Side-chain swaps in a minibinder against a Brevibacillus DUF2007 protein

The target is a DUF2007 domain-containing protein from Brevibacillus.

Target sequence: MAAIIALFRDEQEAQQVIRQLVLESAIQSITFLHGHDHHAMPGHPDSSISDALHRQGFAAEQCASCMQALGDGRAAVLLECDDAADMLVALHSYGVRNYHMA

Starting minibinder: MELSEEEKRKVIKFMIDIMRTILEDSKSEEEADAMFEQVLDHLEKRLGLSPEFVEILKEQYRELKAAFREAKQ

Predicted complex (target, then binder):
């Protein structure tokens, strides 16, 4: 099982690409990451996402990159698959260059 | 079965993009090398790449890896 975070300009782009990847690749899990649900709370808006990414094996720098993208209003999608190399090839064939591998 | 010269050029360009991303995102050179080998193996099998072309791609990877090391000094 491999984990990849793919970063997109917005959720519309993310949805368009993910729809195609699902048709062409063996994806085990797709999780759209949203940084919005801590909007009312003091002080720790992103800890549950960051903790989950860390548990998936992403380095601190990779987690920070993802959280920065979400803070900028971009979209991030967590992909879990059995074959990371196949997923990288698929991502690149759709022009996705911003991603992190666990 | 055999790739045309234009098809080879497209594969090289595609692979260089993947190589750059692997080198930028990997936590170590060992991790980058392992991912590159897996990607190359997948493409070799799917496209029927000749051993000679596979060696060209490996050489391109070695050159790009050396350039990444130099940029990090």

All structures and outcomes here are computed predictions, and none has been checked by experiment.

The first mutant, Phe14→Tyr/Asp17→Tyr/Ile22→Phe on the binder's first helix, is expected to be a much weaker binder than the start. Originally Phe14 rests against the target's Val89, His92 and Ser93, Asp17 forms a salt bridge with target Arg97, and Ile22 touches target Leu88. The mutant has no reliable docked structure. It drops a charge pair and enlarges all three side chains, so crowding is plausible, but no single swap can be blamed.

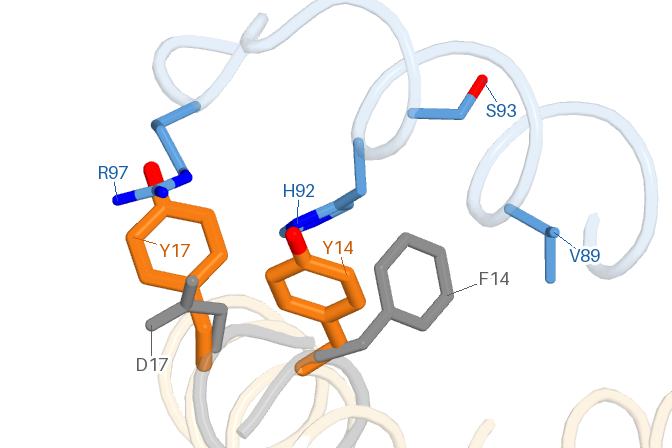
Phe14→Tyr and Asp17→Tyr overlaid on the earlier pose near target Val89, His92, Ser93 and Arg97, with old side chains gray, new ones orange and target residues blue. Throughout, dashed lines are the polar contacts of just the one model drawn; the description keeps to bonds found in a majority of the models.

Asp25→Arg is predicted to be strongly deleterious. The aspartate, on the first helix, hydrogen-bonds to the target's Gln62, His100 and Met101 backbone, and with arginine no convincing complex emerges. A long, positive hydrogen-bond donor is probably a poor substitute for a carboxylate that accepts such bonds.

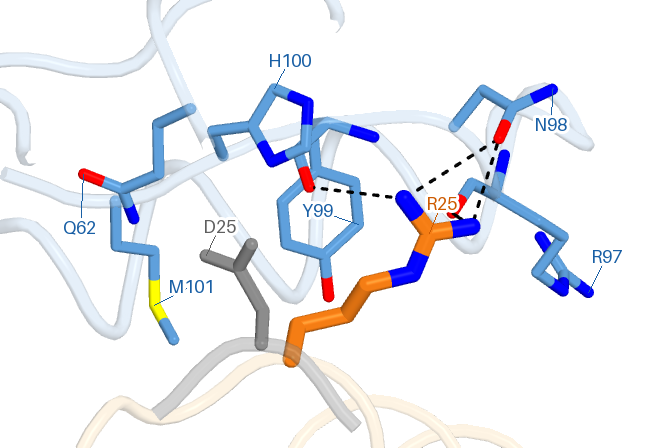
Asp25→Arg beside target Gln62, His100 and Met101.

Asp25→Ala/Lys27→Gly is expected to hurt badly, leaving the binding mode uncertain. Alanine cannot make the carboxylate's hydrogen bonds, and glycine removes the loop side chain that reaches the backbone of target Gly57. Either loss could matter, as could a floppier loop.

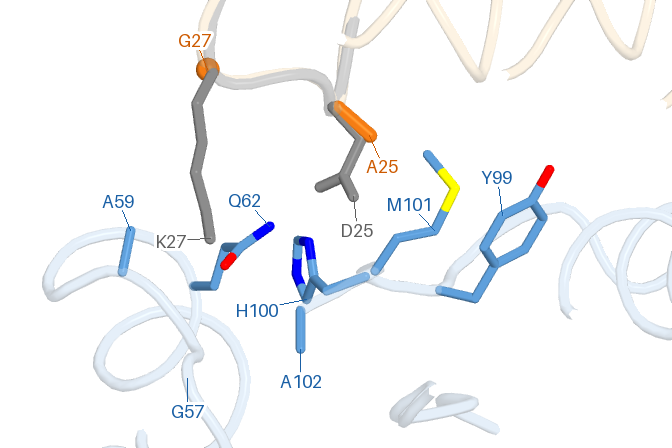
Asp25→Ala and Lys27→Gly overlaid on the earlier pose near target Gly57, Gln62, His100 and Met101.

Phe14→Ala/Lys27→Leu is expected to be a far weaker binder, and it cannot be placed with confidence. A methyl group covers little of the surface that the phenyl ring occupies on the target's helix, while leucine has no amine to offer target Gly57. Their separate costs are unknown.

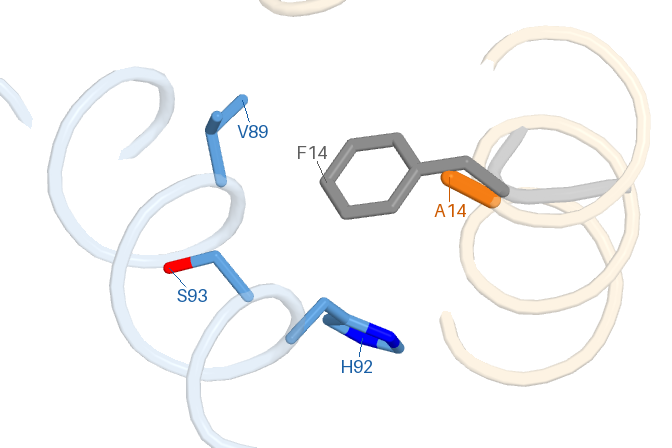
Phe14→Ala overlaid on the earlier pose beside target Val89, His92 and Ser93.

Asp17→Glu/Ile18→Thr/Gln38→Trp is predicted to be highly deleterious. Binder Ile18 sits against the target's Val89 and His92, where threonine would be smaller and more polar. Tryptophan adds bulk on the second helix where Gln38 only grazes target Ala85, and glutamate keeps the charge facing target Arg97. With no dependable complex to inspect, the first two are only suspects.

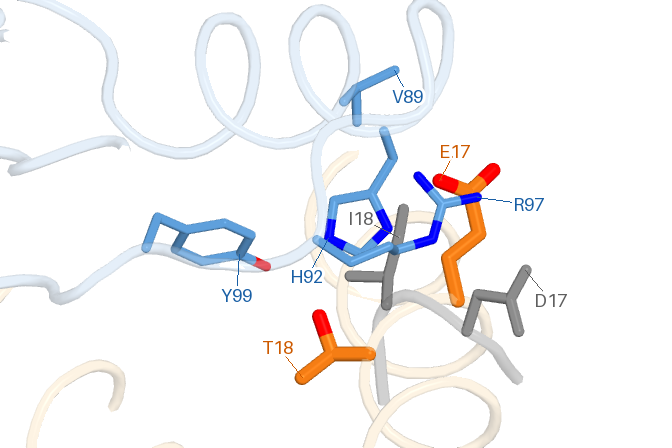
Ile18→Thr and Asp17→Glu near target Val89, His92, Arg97 and Tyr99.

Met35→Leu is expected to help, and it becomes the best design so far. On the second helix, leucine touches the same target residues as methionine: Ala84, Ala85, Leu88 and Met101. A less flexible hydrophobic side chain may fill this nonpolar patch at a lower entropic cost. Elsewhere, binder Thr21 gains a hydrogen bond to target Tyr99, while binder Asp25 loses its bonds to target Gln62 and His100, so the contacts alone don't explain the gain.

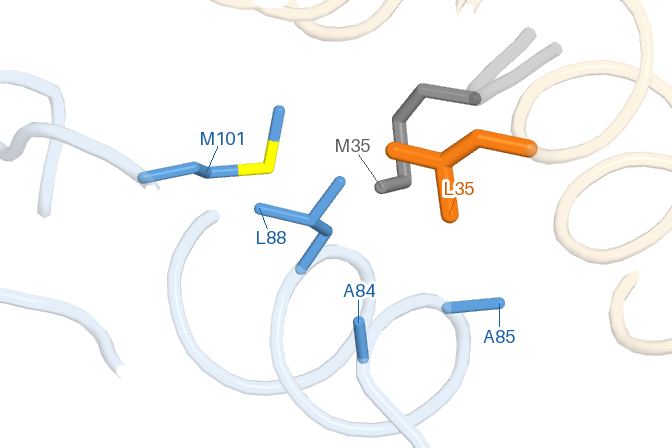
Met35→Leu among target Ala84, Ala85, Leu88 and Met101.

On that Leu35 background, Asp17→Thr/Ile18→Leu/Lys27→Glu is expected to hurt greatly, and no trustworthy binding mode is found. Threonine gives up the salt bridge to target Arg97, and leucine reshapes a side chain now fitted against target Leu88, Val89 and His92. Glutamate cannot donate a hydrogen bond to the target's Gly57 backbone as lysine can. Any of these might contribute.

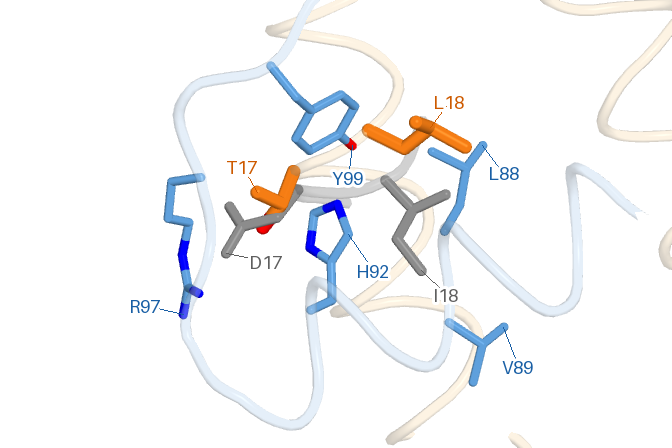
Ile18→Leu and Asp17→Thr near target Leu88, Val89, His92 and Arg97.

Asp17→Gly/His42→Tyr is expected to be a much weaker binder, with its position on the target unresolved. Binder His42, on the second helix, hydrogen-bonds to target Asp83 and lies against target Ala85 and Asp86. A larger, neutral ring may suit that acidic spot poorly. Glycine, meanwhile, removes the salt bridge and tends to destabilize helices.

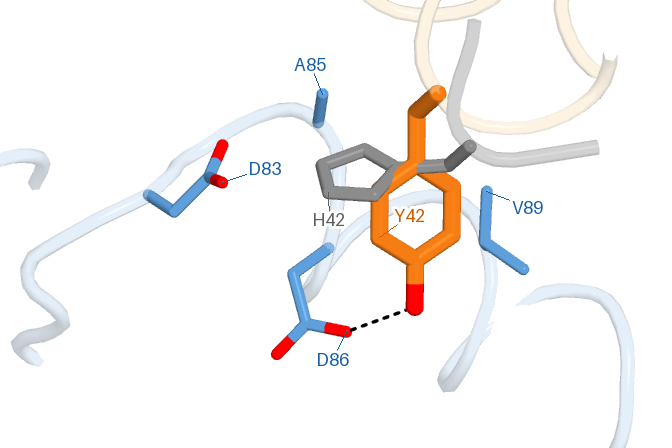
His42→Tyr beside target Asp83, Ala85, Asp86 and Val89.

Asp17→Ala/Thr21→Asn is predicted to be beneficial, and both swaps are kept. Alanine only brushes the target's His92 and Arg97, so the salt bridge is gone. Asparagine keeps threonine's packing and hydrogen bond with target Tyr99 and adds a bond to target His92, as suits an amide that both donates and accepts. Alanine may also steady the helix. The credit can't be divided, but the salt bridge is evidently dispensable here, which makes its loss a less convincing explanation for the earlier mutants.

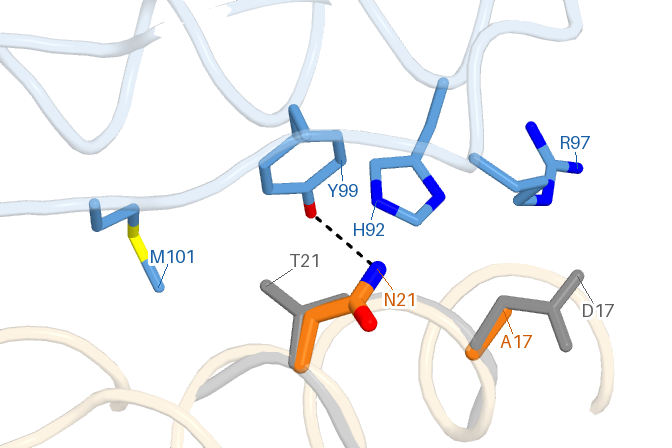
Thr21→Asn and Asp17→Ala near target His92, Arg97 and Tyr99.

Val39→Gln is expected to hurt severely. The valine, on the second helix, sits against target Ala85, and glutamine yields no credible complex. This close, nonpolar contact probably has little room for a longer side chain with an amide to satisfy.

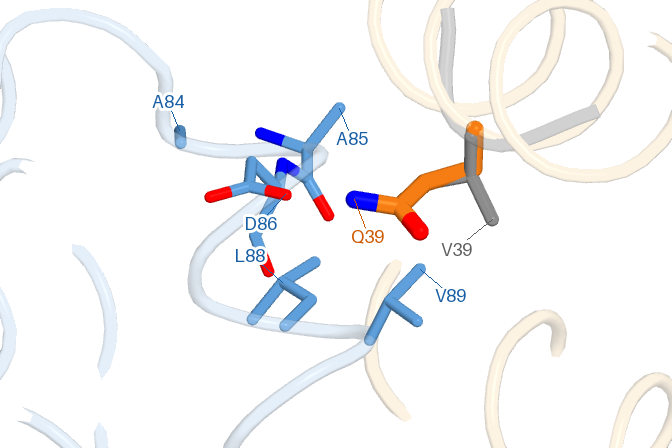
Val39→Gln overlaid on the earlier pose near target Ala85, Leu88 and Val89.

Ile22→Asn/Val39→Ile is predicted to be very deleterious, with no clear docking arrangement. Asparagine would put a polar group against target Leu88, and isoleucine would add a carbon against target Ala85. The latter looks mild, but it is not tried alone and can't be cleared.

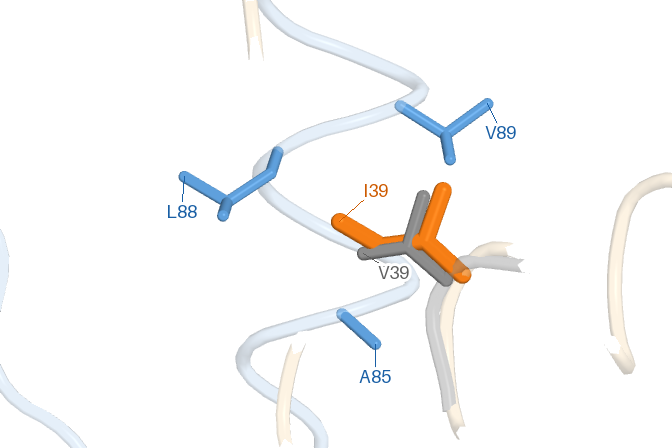
Val39→Ile overlaid on the earlier pose beside target Ala85, Leu88 and Val89.

Asp25→Glu/Ser28→Thr is expected to be a stronger binder and takes over as the best design so far. Beforehand, Asp25 holds only the target's Met101, by packing and a backbone hydrogen bond. Glutamate keeps that hold, restores the bonds to target Gln62 and His100, and lies against the histidine too. Its extra methylene seems to supply the needed reach. Loop position 28 has no lasting target contact with either residue, making glutamate the likelier contributor, though the two change together.

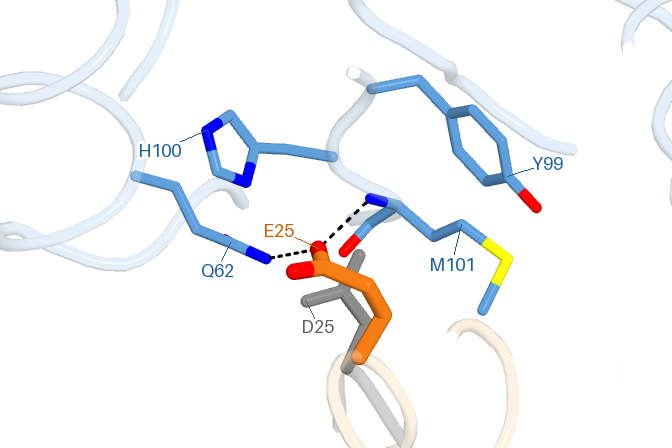
Asp25→Glu with target Gln62, Tyr99, His100 and Met101.

Ser26→Val/His42→Phe is expected to be a far weaker binder. Loop position 26 only skims target Met101, before and after. Phenylalanine rests on target Asp86 and Val89, giving up histidine's hydrogen bond to target Asp83 and its contact with target Ala85. Binder Asn21 also loses a bond it has by now formed to the target's Arg97 backbone. A nonpolar ring beside aspartates is a plausible cause, although valine could disturb the loop.

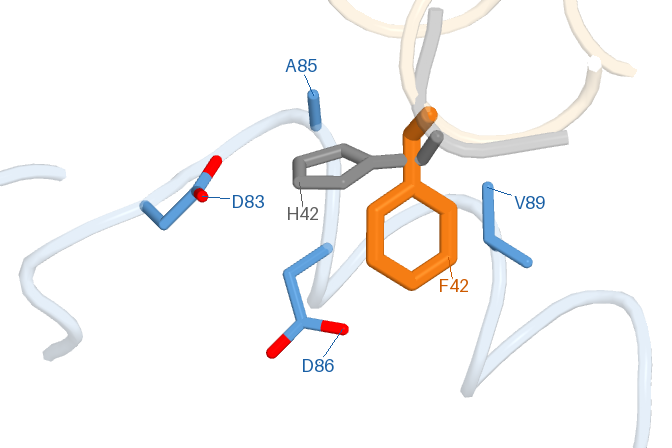
His42→Phe near target Asp83, Ala85, Asp86 and Val89.

Glu2→Asn is predicted to be neutral and is not kept. Neither side chain makes lasting contact with the target from this spot by the binder's N-terminus, so little change is unsurprising.

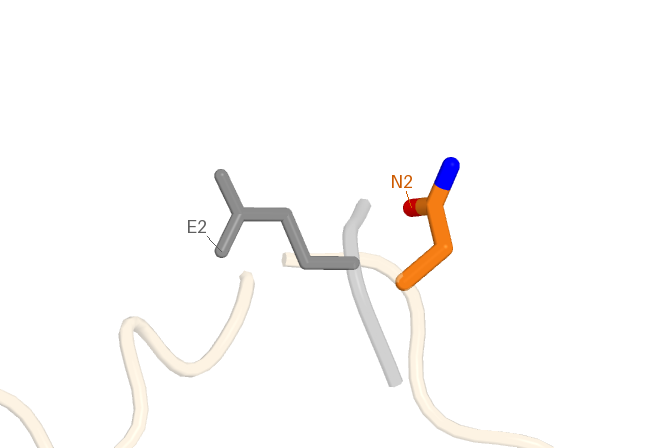
Glu2→Asn, with no target residue near enough to be drawn.

Asn21→His/Glu25→Asp/His42→Tyr is expected to hurt a great deal and gives no reliable complex. All three swaps disturb polar contacts. A ring replaces the amide bonded to target His92, Tyr99 and the Arg97 backbone, the acid facing target Gln62 and His100 gets shorter, and tyrosine displaces the partner of target Asp83. Their shares can't be separated.

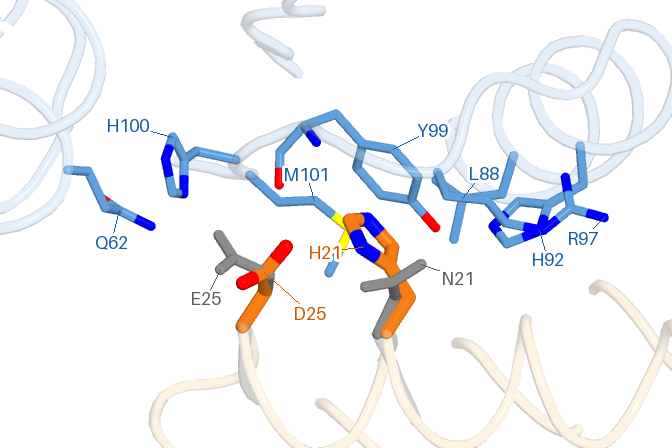
Glu25→Asp and Asn21→His overlaid on the earlier pose near target Gln62, His92, Tyr99 and His100.

Ile22→Phe, this time alone, is predicted to be strongly deleterious. Isoleucine nestles against target Leu88, whereas the phenylalanine mutant has no well-defined place on the target. Both residues are hydrophobic, so size and shape are the likely problem. This swap might have been enough to spoil the first mutant as well.

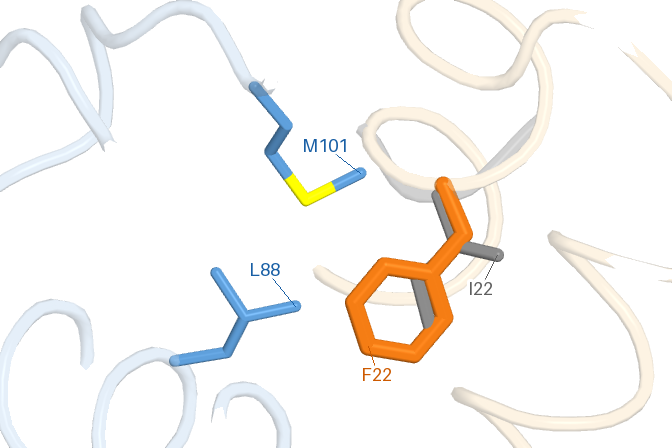
Ile22→Phe overlaid on the earlier pose beside target Leu88 and Met101.

Glu25→Asp/Arg46→Lys is expected to be a weaker binder. Aspartate keeps the bonds to target Gln62 and the Met101 backbone but no longer engages target His100, again suggesting that reach matters. On the second helix, Arg46 forms a salt bridge with target Asp86, while the shorter lysine loses it and only grazes target Val89. Binder Asn21 also lets go of the target's Arg97 backbone. Keeping the charges is apparently not enough, though either swap could be responsible.

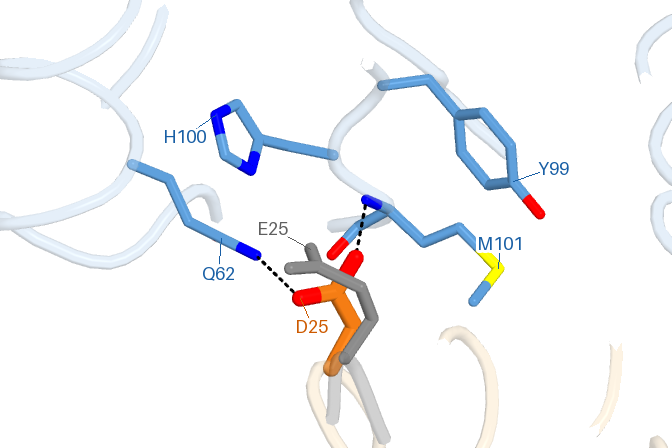
Glu25→Asp with target Gln62, Tyr99, His100 and Met101.

Leu3→His/Lys13→Glu/His42→Lys is expected to help, and all three swaps are carried forward. Binder positions 3 and 13 have no persistent target contact before or after. Lys42 preserves the packing against target Ala85 and Asp86 and turns the hydrogen bond with target Asp83 into a salt bridge. A flexible, fully positive side chain should suit this acidic patch, consistent with the poor predictions for mutants carrying tyrosine or phenylalanine here. Indirect effects of the other two swaps remain possible.

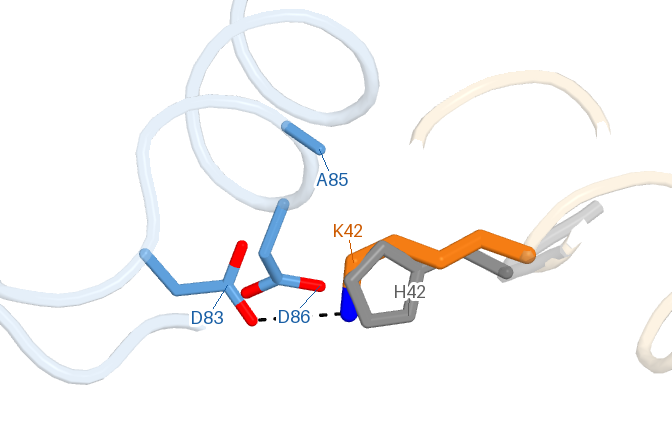
His42→Lys beside target Asp83, Ala85 and Asp86.

Asn21→Ile/Glu25→Tyr/Val39→Gln is predicted to be severely deleterious, with no convincing bound structure. Isoleucine cannot make asparagine's side-chain hydrogen bonds, and tyrosine replaces the carboxylate at target Gln62 and His100 with a bulky ring. Since Val39→Gln is already very costly alone, this says little about the other two.

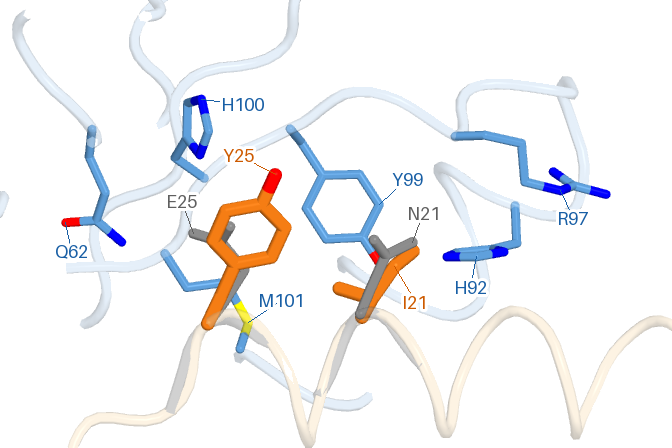
Asn21→Ile and Glu25→Tyr overlaid on the earlier pose near target Gln62, His92, Tyr99 and His100.

The best design overall carries Leu3→His/Lys13→Glu/Asp17→Ala/Thr21→Asn/Asp25→Glu/Ser28→Thr/Met35→Leu/His42→Lys. It is expected to be a much stronger binder than the start, and its interface is predicted with confidence.

Final minibinder: MEHSEEEKRKVIEFMIAIMRNILEESKTEEEADALFEQVLDKLEKRLGLSPEFVEILKEQYRELKAAFREAKQ

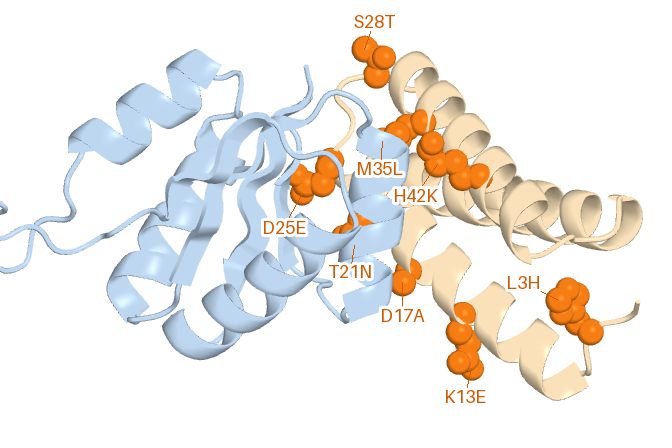
The final complex, with the target pale blue, the binder pale orange and side chains that differ from the start as orange spheres.

For this target, the predictions favor a closely fitted hydrophobic center. Binder Phe14 and Ile18 cover target Val89 and His92, Ile22 meets target Leu88, Val39 meets target Ala85, and Leu35 fills the patch formed by target Ala84, Ala85, Leu88 and Met101. Single swaps support leucine over methionine at 35 and argue against an aromatic ring at 22 or a long polar side chain at 39. The case for keeping Phe14 and Ile18 rests on their contacts and on combined swaps.

Around that center, the predictions favor polar side chains with the right reach and charge. These are an amide at binder position 21 for target His92, Tyr99 and the Arg97 backbone, and glutamate at 25 for target Gln62, His100 and the Met101 backbone. Lys27 serves the target's Gly57 backbone, while Lys42 and Arg46 pair with target Asp83 and Asp86, respectively. Most of these preferences come from combined swaps and are correspondingly less certain. An acid at 17 appears unnecessary, at least alongside Asn21, whereas the predictions steer away from arginine at 25 and, more tentatively, from tyrosine or phenylalanine at 42.